Researcher: The target is acetoacetate decarboxylase from Pseudomonadota: MMVDKRLEPEELPYPLPPWRHRFRTLSVYCEVDEAALARRVPAPLSLCSNIVQVTVMHFESTVPDRPYFDSAVIARVRYGERTGGNWVHAFTSTDQVLSGTRELWGYNMKLAQIGLHVDQDRIWGHTARLGQTLIEIDMATGGPAVPVPDMFPRLFVKALPETERPEAVDRQVVMMVADTEVTQTLWGEGLLRLASGGADPLGELQPGRVLGASYVAGNQVLNWGRIVTEAVQ

The starting nanobody, numbered sequentially along its chain, is: EVQLLESGGGLVQPGGSLRLSCAASGRTISKFNMAWFRQAPGKERELVSEIMSSGFIMYADSVKGRFTISRDNSKNTLYLQMNSLKPEDTAVYYCNAQLNKPSGPVDYWGQGTLVTVSS

Modeller: All structures and binding outcomes here are predictions, with no experimental measurements behind them.

Researcher: Is G55Q predicted to improve on the starting sequence?

Modeller: No, it is a large step backward. Binder Gly55, in CDR2, only grazes target Pro147, and with glutamine no reliable complex emerges. The loop may need glycine's small size or backbone freedom.

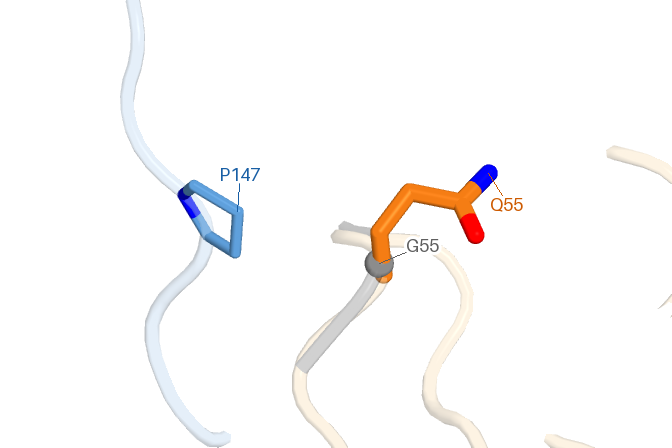
G55Q laid onto the earlier pose near target Pro147, with old side chains gray, new ones orange and target residues blue. The close-ups each come from a single predicted structure, whose polar contacts are dashed; a bond that most other predictions lack is treated as absent in the text.

Researcher: Where does M52Q+F56Y stand relative to the parent sequence?

Modeller: Far behind in predicted binding. In the parent's CDR2, Met52 lies against target Arg76, Pro149 and Asp150, while Phe56 covers target Ile51, Leu211 and the Pro147 to Pro149 loop. Both mutations add polarity to this largely nonpolar packing. The variant has no dependable pose, and their effects cannot be separated here.

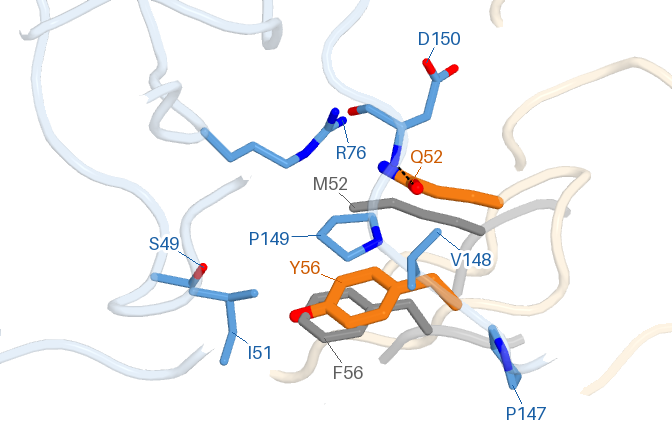
M52Q+F56Y with target Ile51, Arg76 and Pro147 to Asp150.

Researcher: Should I expect E50D+S54L to change binding?

Modeller: Yes, the prediction is much worse, with no credible pose. In the parent's CDR2, Glu50 forms a salt bridge with target Arg76, and Ser54 hydrogen-bonds to the backbone of target Val148. Aspartate has a shorter reach and leucine has no hydroxyl, so either could be responsible.

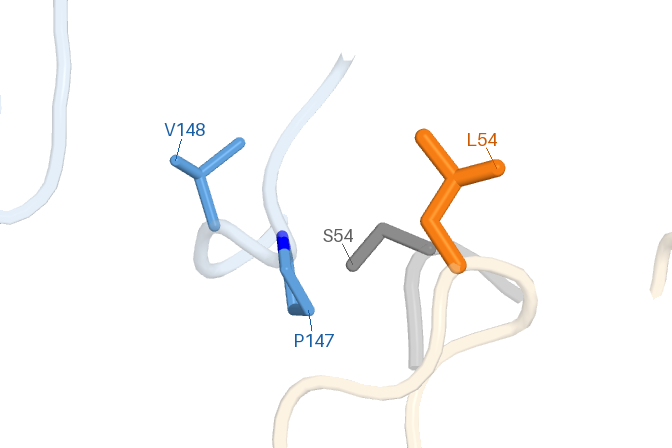
S54L laid onto the earlier pose beside target Pro147 and Val148.

Researcher: Does M52Y+P105V leave affinity intact?

Modeller: No, predicted affinity drops sharply. Binder Tyr52 gains a hydrogen bond to target Arg76 but loses methionine's contact with target Asp150. In CDR3, Pro105 rests on target Pro153 and Met175, whereas valine reaches only Pro153. The new bond may not repay the lost packing.

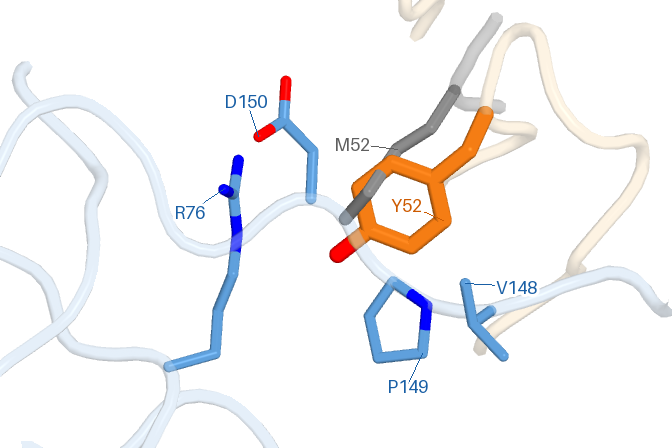
M52Y with target Arg76, Pro149 and Asp150.

Researcher: Would N100W+K101L make a stronger or weaker binder?

Modeller: Much weaker, by prediction. In CDR3, Trp100 keeps asparagine's packing and backbone hydrogen bond with target Phe152, and adds target Pro153 and Met175. Binder residue 101 just brushes target Val177 either way. However, binder Pro105 loses target Pro153, so the bulky ring may be displacing an existing contact.

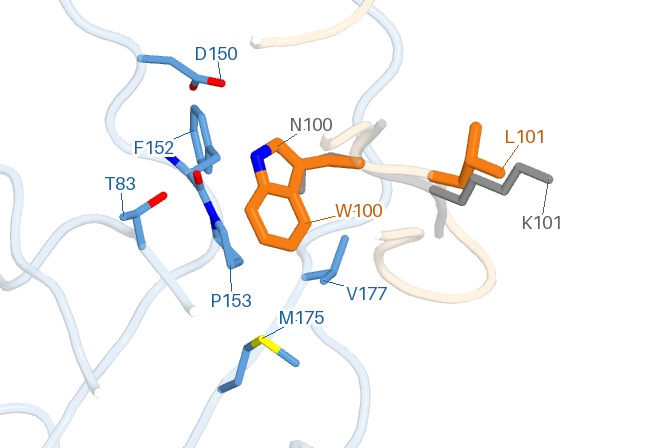
N100W+K101L with target Phe152, Pro153, Met175 and Val177.

Researcher: Does S54T+N100T hold the target more tightly?

Modeller: Seemingly not; its modelled grip loosens. Binder Thr54 preserves the hydrogen bond to target Val148. Binder Thr100 gives up both interactions with target Phe152 and touches target Val177 instead, while framework Arg45 stops packing against target Glu81. Losing Phe152 is a plausible cause, though neither mutation is isolated.

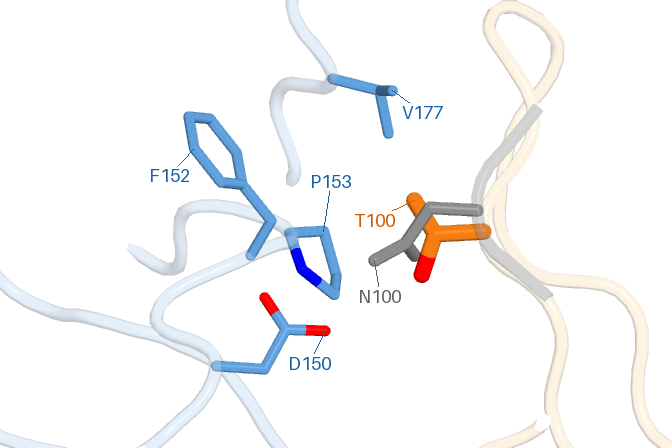
N100T with target Phe152, Pro153 and Val177.

Researcher: Is Q98K predicted to be an improvement?

Modeller: Yes, and it becomes the parent sequence. Gln98, in CDR3, hardly reaches target Thr83 and Pro153. The longer lysine hydrogen-bonds to the backbone of target Glu81, in a loop that the binder's framework already contacts. Positive charge may also suit this acidic neighbour, although no salt bridge from the lysine appears.

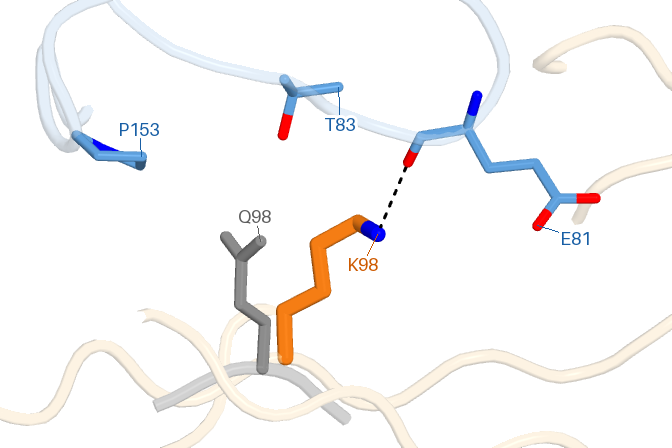
Q98K with target Glu81, Thr83 and Pro153.

Researcher: Where does S54L alone stand against this new parent?

Modeller: Far behind in the prediction. Binder Leu54 finds target Trp187 but loses serine's hydrogen bond to target Val148, and framework Arg45 loses its packing against target Glu81. A nonpolar contact apparently cannot replace that bond to the backbone.

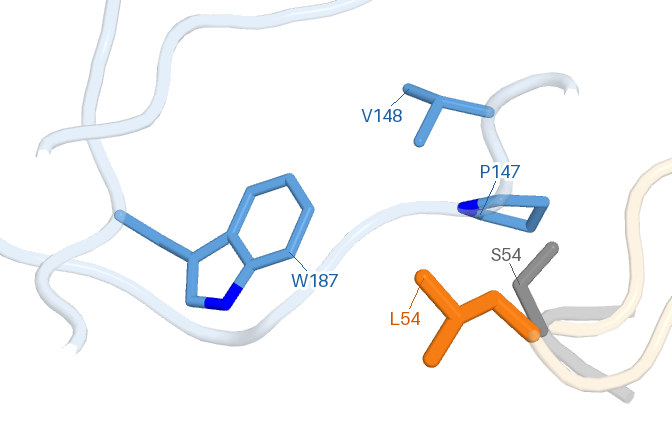
S54L with target Pro147, Val148 and Trp187.

Researcher: Should I expect M52K+F56M to leave binding intact?

Modeller: No, expect a large change for the worse, with no trustworthy pose. Lysine would put a positive charge where binder Met52 lies against the positive target Arg76. Methionine removes the binder's flat ring from target Ile51 and Pro147 to Pro149. Either could be costly.

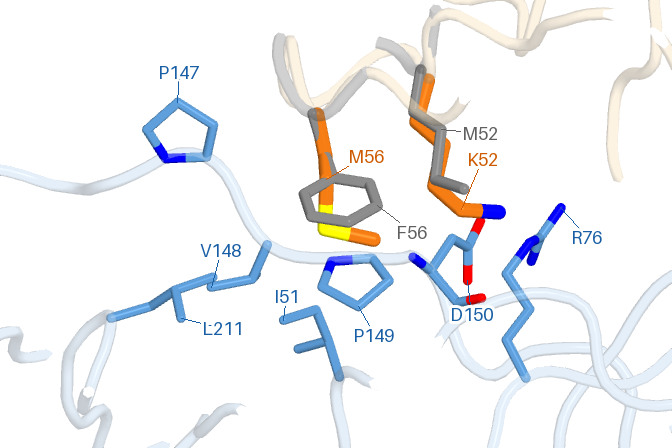
M52K+F56M laid onto the earlier pose with target Ile51, Arg76 and Pro147 to Asp150.

Researcher: Does F56L preserve affinity?

Modeller: No, computed affinity falls steeply. Binder Leu56 touches the same target residues as phenylalanine, Ile51 and Pro147 to Pro149, so contacts alone do not explain it. Aromatic rings often stack well against prolines, and a smaller, branched side chain may fit less closely.

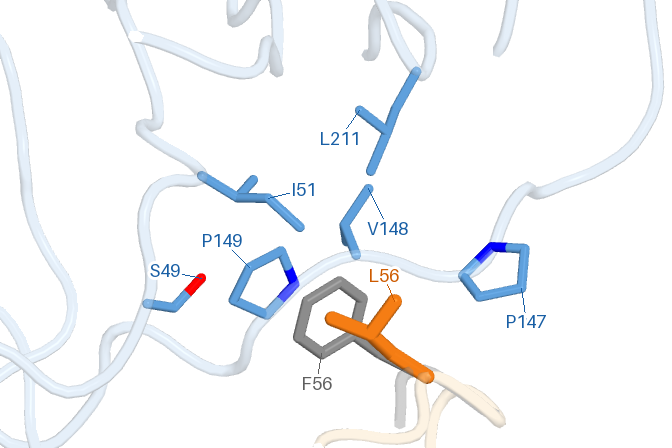
F56L with target Ile51, Pro147, Val148 and Pro149.

Researcher: Would you call E50H stronger or weaker?

Modeller: Far weaker in the prediction, which finds no convincing pose. Histidine removes the negative charge that pairs binder Glu50 with Arg76 on a target strand. With no other mutation involved, this suggests the salt bridge is an important anchor.

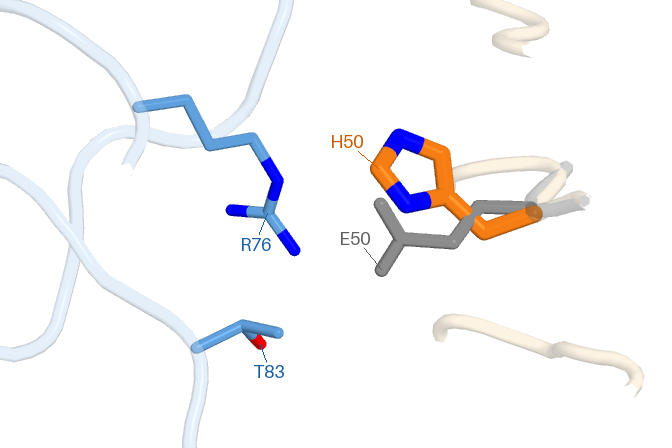
E50H laid onto the earlier pose near target Arg76 and Thr83.

Researcher: Does S54N+M58W grip more tightly?

Modeller: Seemingly yes, by prediction, and both mutations join Q98K in the parent sequence. In CDR2, Asn54 keeps the hydrogen bond to target Val148 and adds packing against target Pro147. Where Met58 only rested on target Cys48, Trp58 also covers target Ser49 and hydrogen-bonds to the Cys48 backbone. Framework Leu47 now meets that cysteine too. Both new side chains combine packing with hydrogen bonding, but the credit cannot be divided.

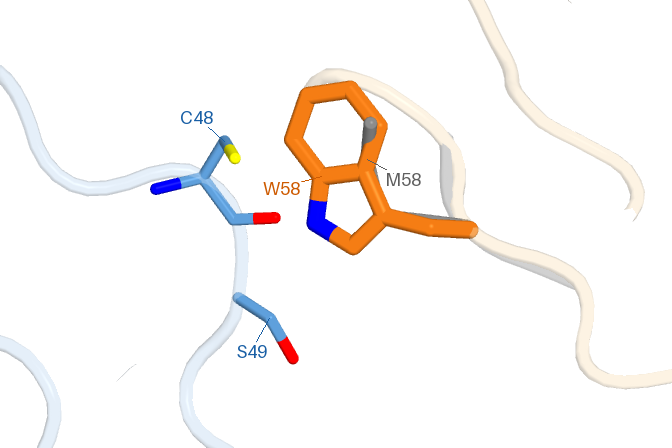
M58W with target Cys48 and Ser49.

Researcher: Is G55D+G104L predicted to improve on that parent?

Modeller: No, it is a major setback. Binder Asp55, like glycine, only skims target Pro147. In CDR3, Gly104 scarcely meets target Val177, while leucine lies against target Arg226. Meanwhile, binder Leu47 loses target Cys48, and binder Asn100 loses its hydrogen bond to target Phe152. Replacing the glycines may reshape the loops.

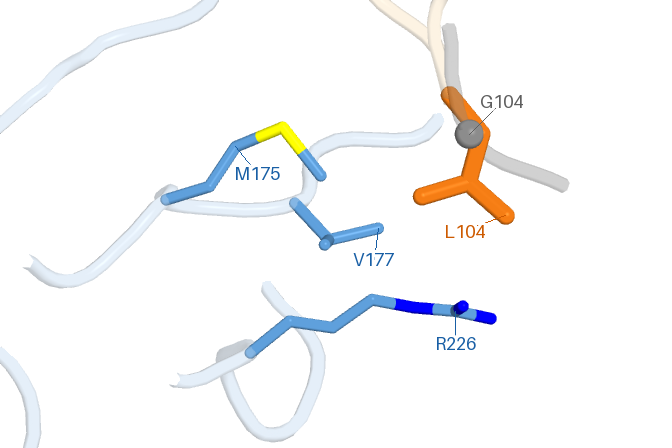
G104L with target Met175, Val177 and Arg226.

Researcher: Where does G55V+N100V stand?

Modeller: Far behind in predicted binding, without a reliable pose. Binder Val100 lacks the amide with which asparagine can bond to the backbone of target Phe152. Val55 puts a branched side chain in place of the binder's glycine near target Pro147. Either may contribute.

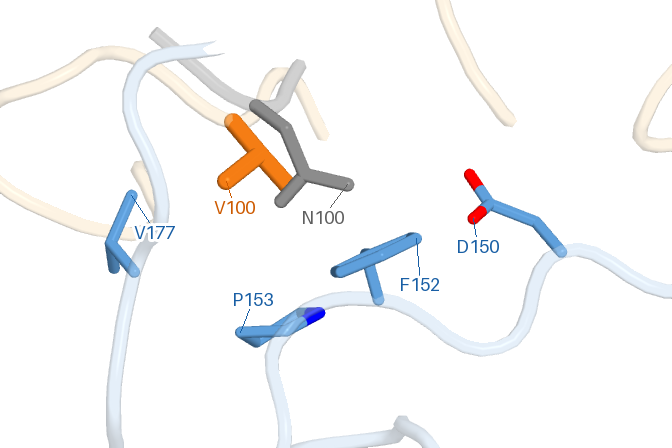
N100V laid onto the earlier pose with target Phe152, Pro153 and Val177.

Researcher: Should I expect F56Y alone to change binding?

Modeller: No, predicted binding stays about the same, and the parent keeps Phe56. Tyrosine retains the ring against target Ile51 and Pro147 to Pro149, and adds a hydrogen bond to target Ser49 without clear benefit. This points to M52Q as the likelier problem in M52Q+F56Y, although the parent has since changed.

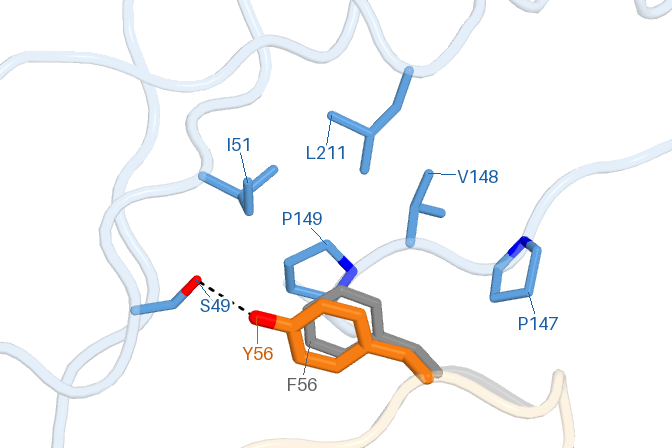
F56Y with target Ser49, Ile51 and Pro147 to Pro149.

Researcher: Does N54F leave affinity intact?

Modeller: No, predicted affinity drops heavily, and no dependable complex forms. Binder Asn54 lies against target Pro147 and bonds to the backbone of target Val148. Phenylalanine's side chain cannot make that bond and may be too bulky, consistent with the leucine result.

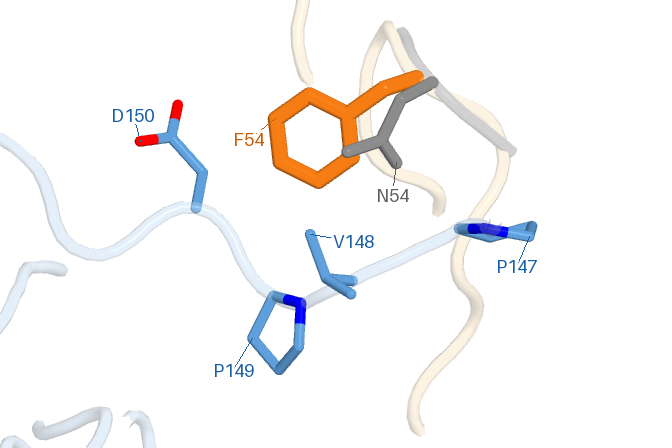
N54F laid onto the earlier pose beside target Pro147 to Asp150.

Researcher: Which design is best overall?

Modeller: The one carrying S54N+M58W+Q98K, which has a confidently modelled interface and is predicted to bind better than the start: EVQLLESGGGLVQPGGSLRLSCAASGRTISKFNMAWFRQAPGKERELVSEIMSNGFIWYADSVKGRFTISRDNSKNTLYLQMNSLKPEDTAVYYCNAKLNKPSGPVDYWGQGTLVTVSS

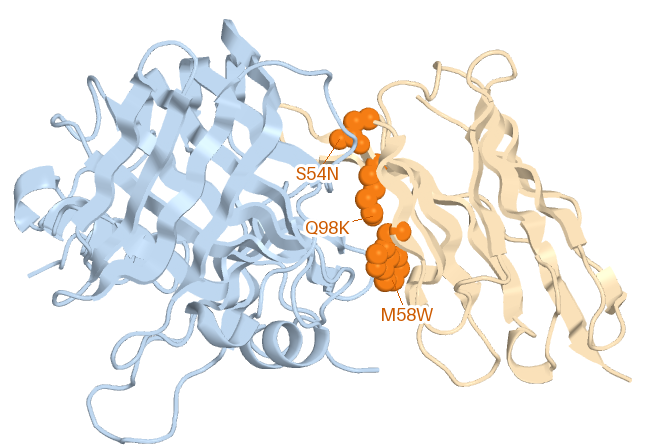
The final complex, with the target pale blue, the binder pale orange and side chains that differ from the start as orange spheres.

Researcher: What does this target want from a binder?

Modeller: In CDR2, the predictions favor glutamate at 50 for target Arg76, a small polar side chain at 54 for the Val148 backbone, and an aromatic ring at 56 over target Ile51 and Pro147 to Pro149. They favor keeping Met52 and Gly55, and adding Trp58 against target Cys48 and Ser49, though its gain appears only alongside Asn54.

In CDR3, they favor Lys98 for the target's Glu81 backbone. Binder Asn100 on target Phe152 and Pro105 on target Pro153 and Met175 seem worth keeping, although both change only in paired mutations. Binder Asn33 on target Asp150, and Arg45 and Trp109 on target Glu81, are untested supporting contacts.

The predictions argue against large nonpolar side chains at binder position 54, losing the charge at 50 or the ring at 56, and replacing Gly55. Added contacts fare best when the existing hydrogen bonds and packing survive.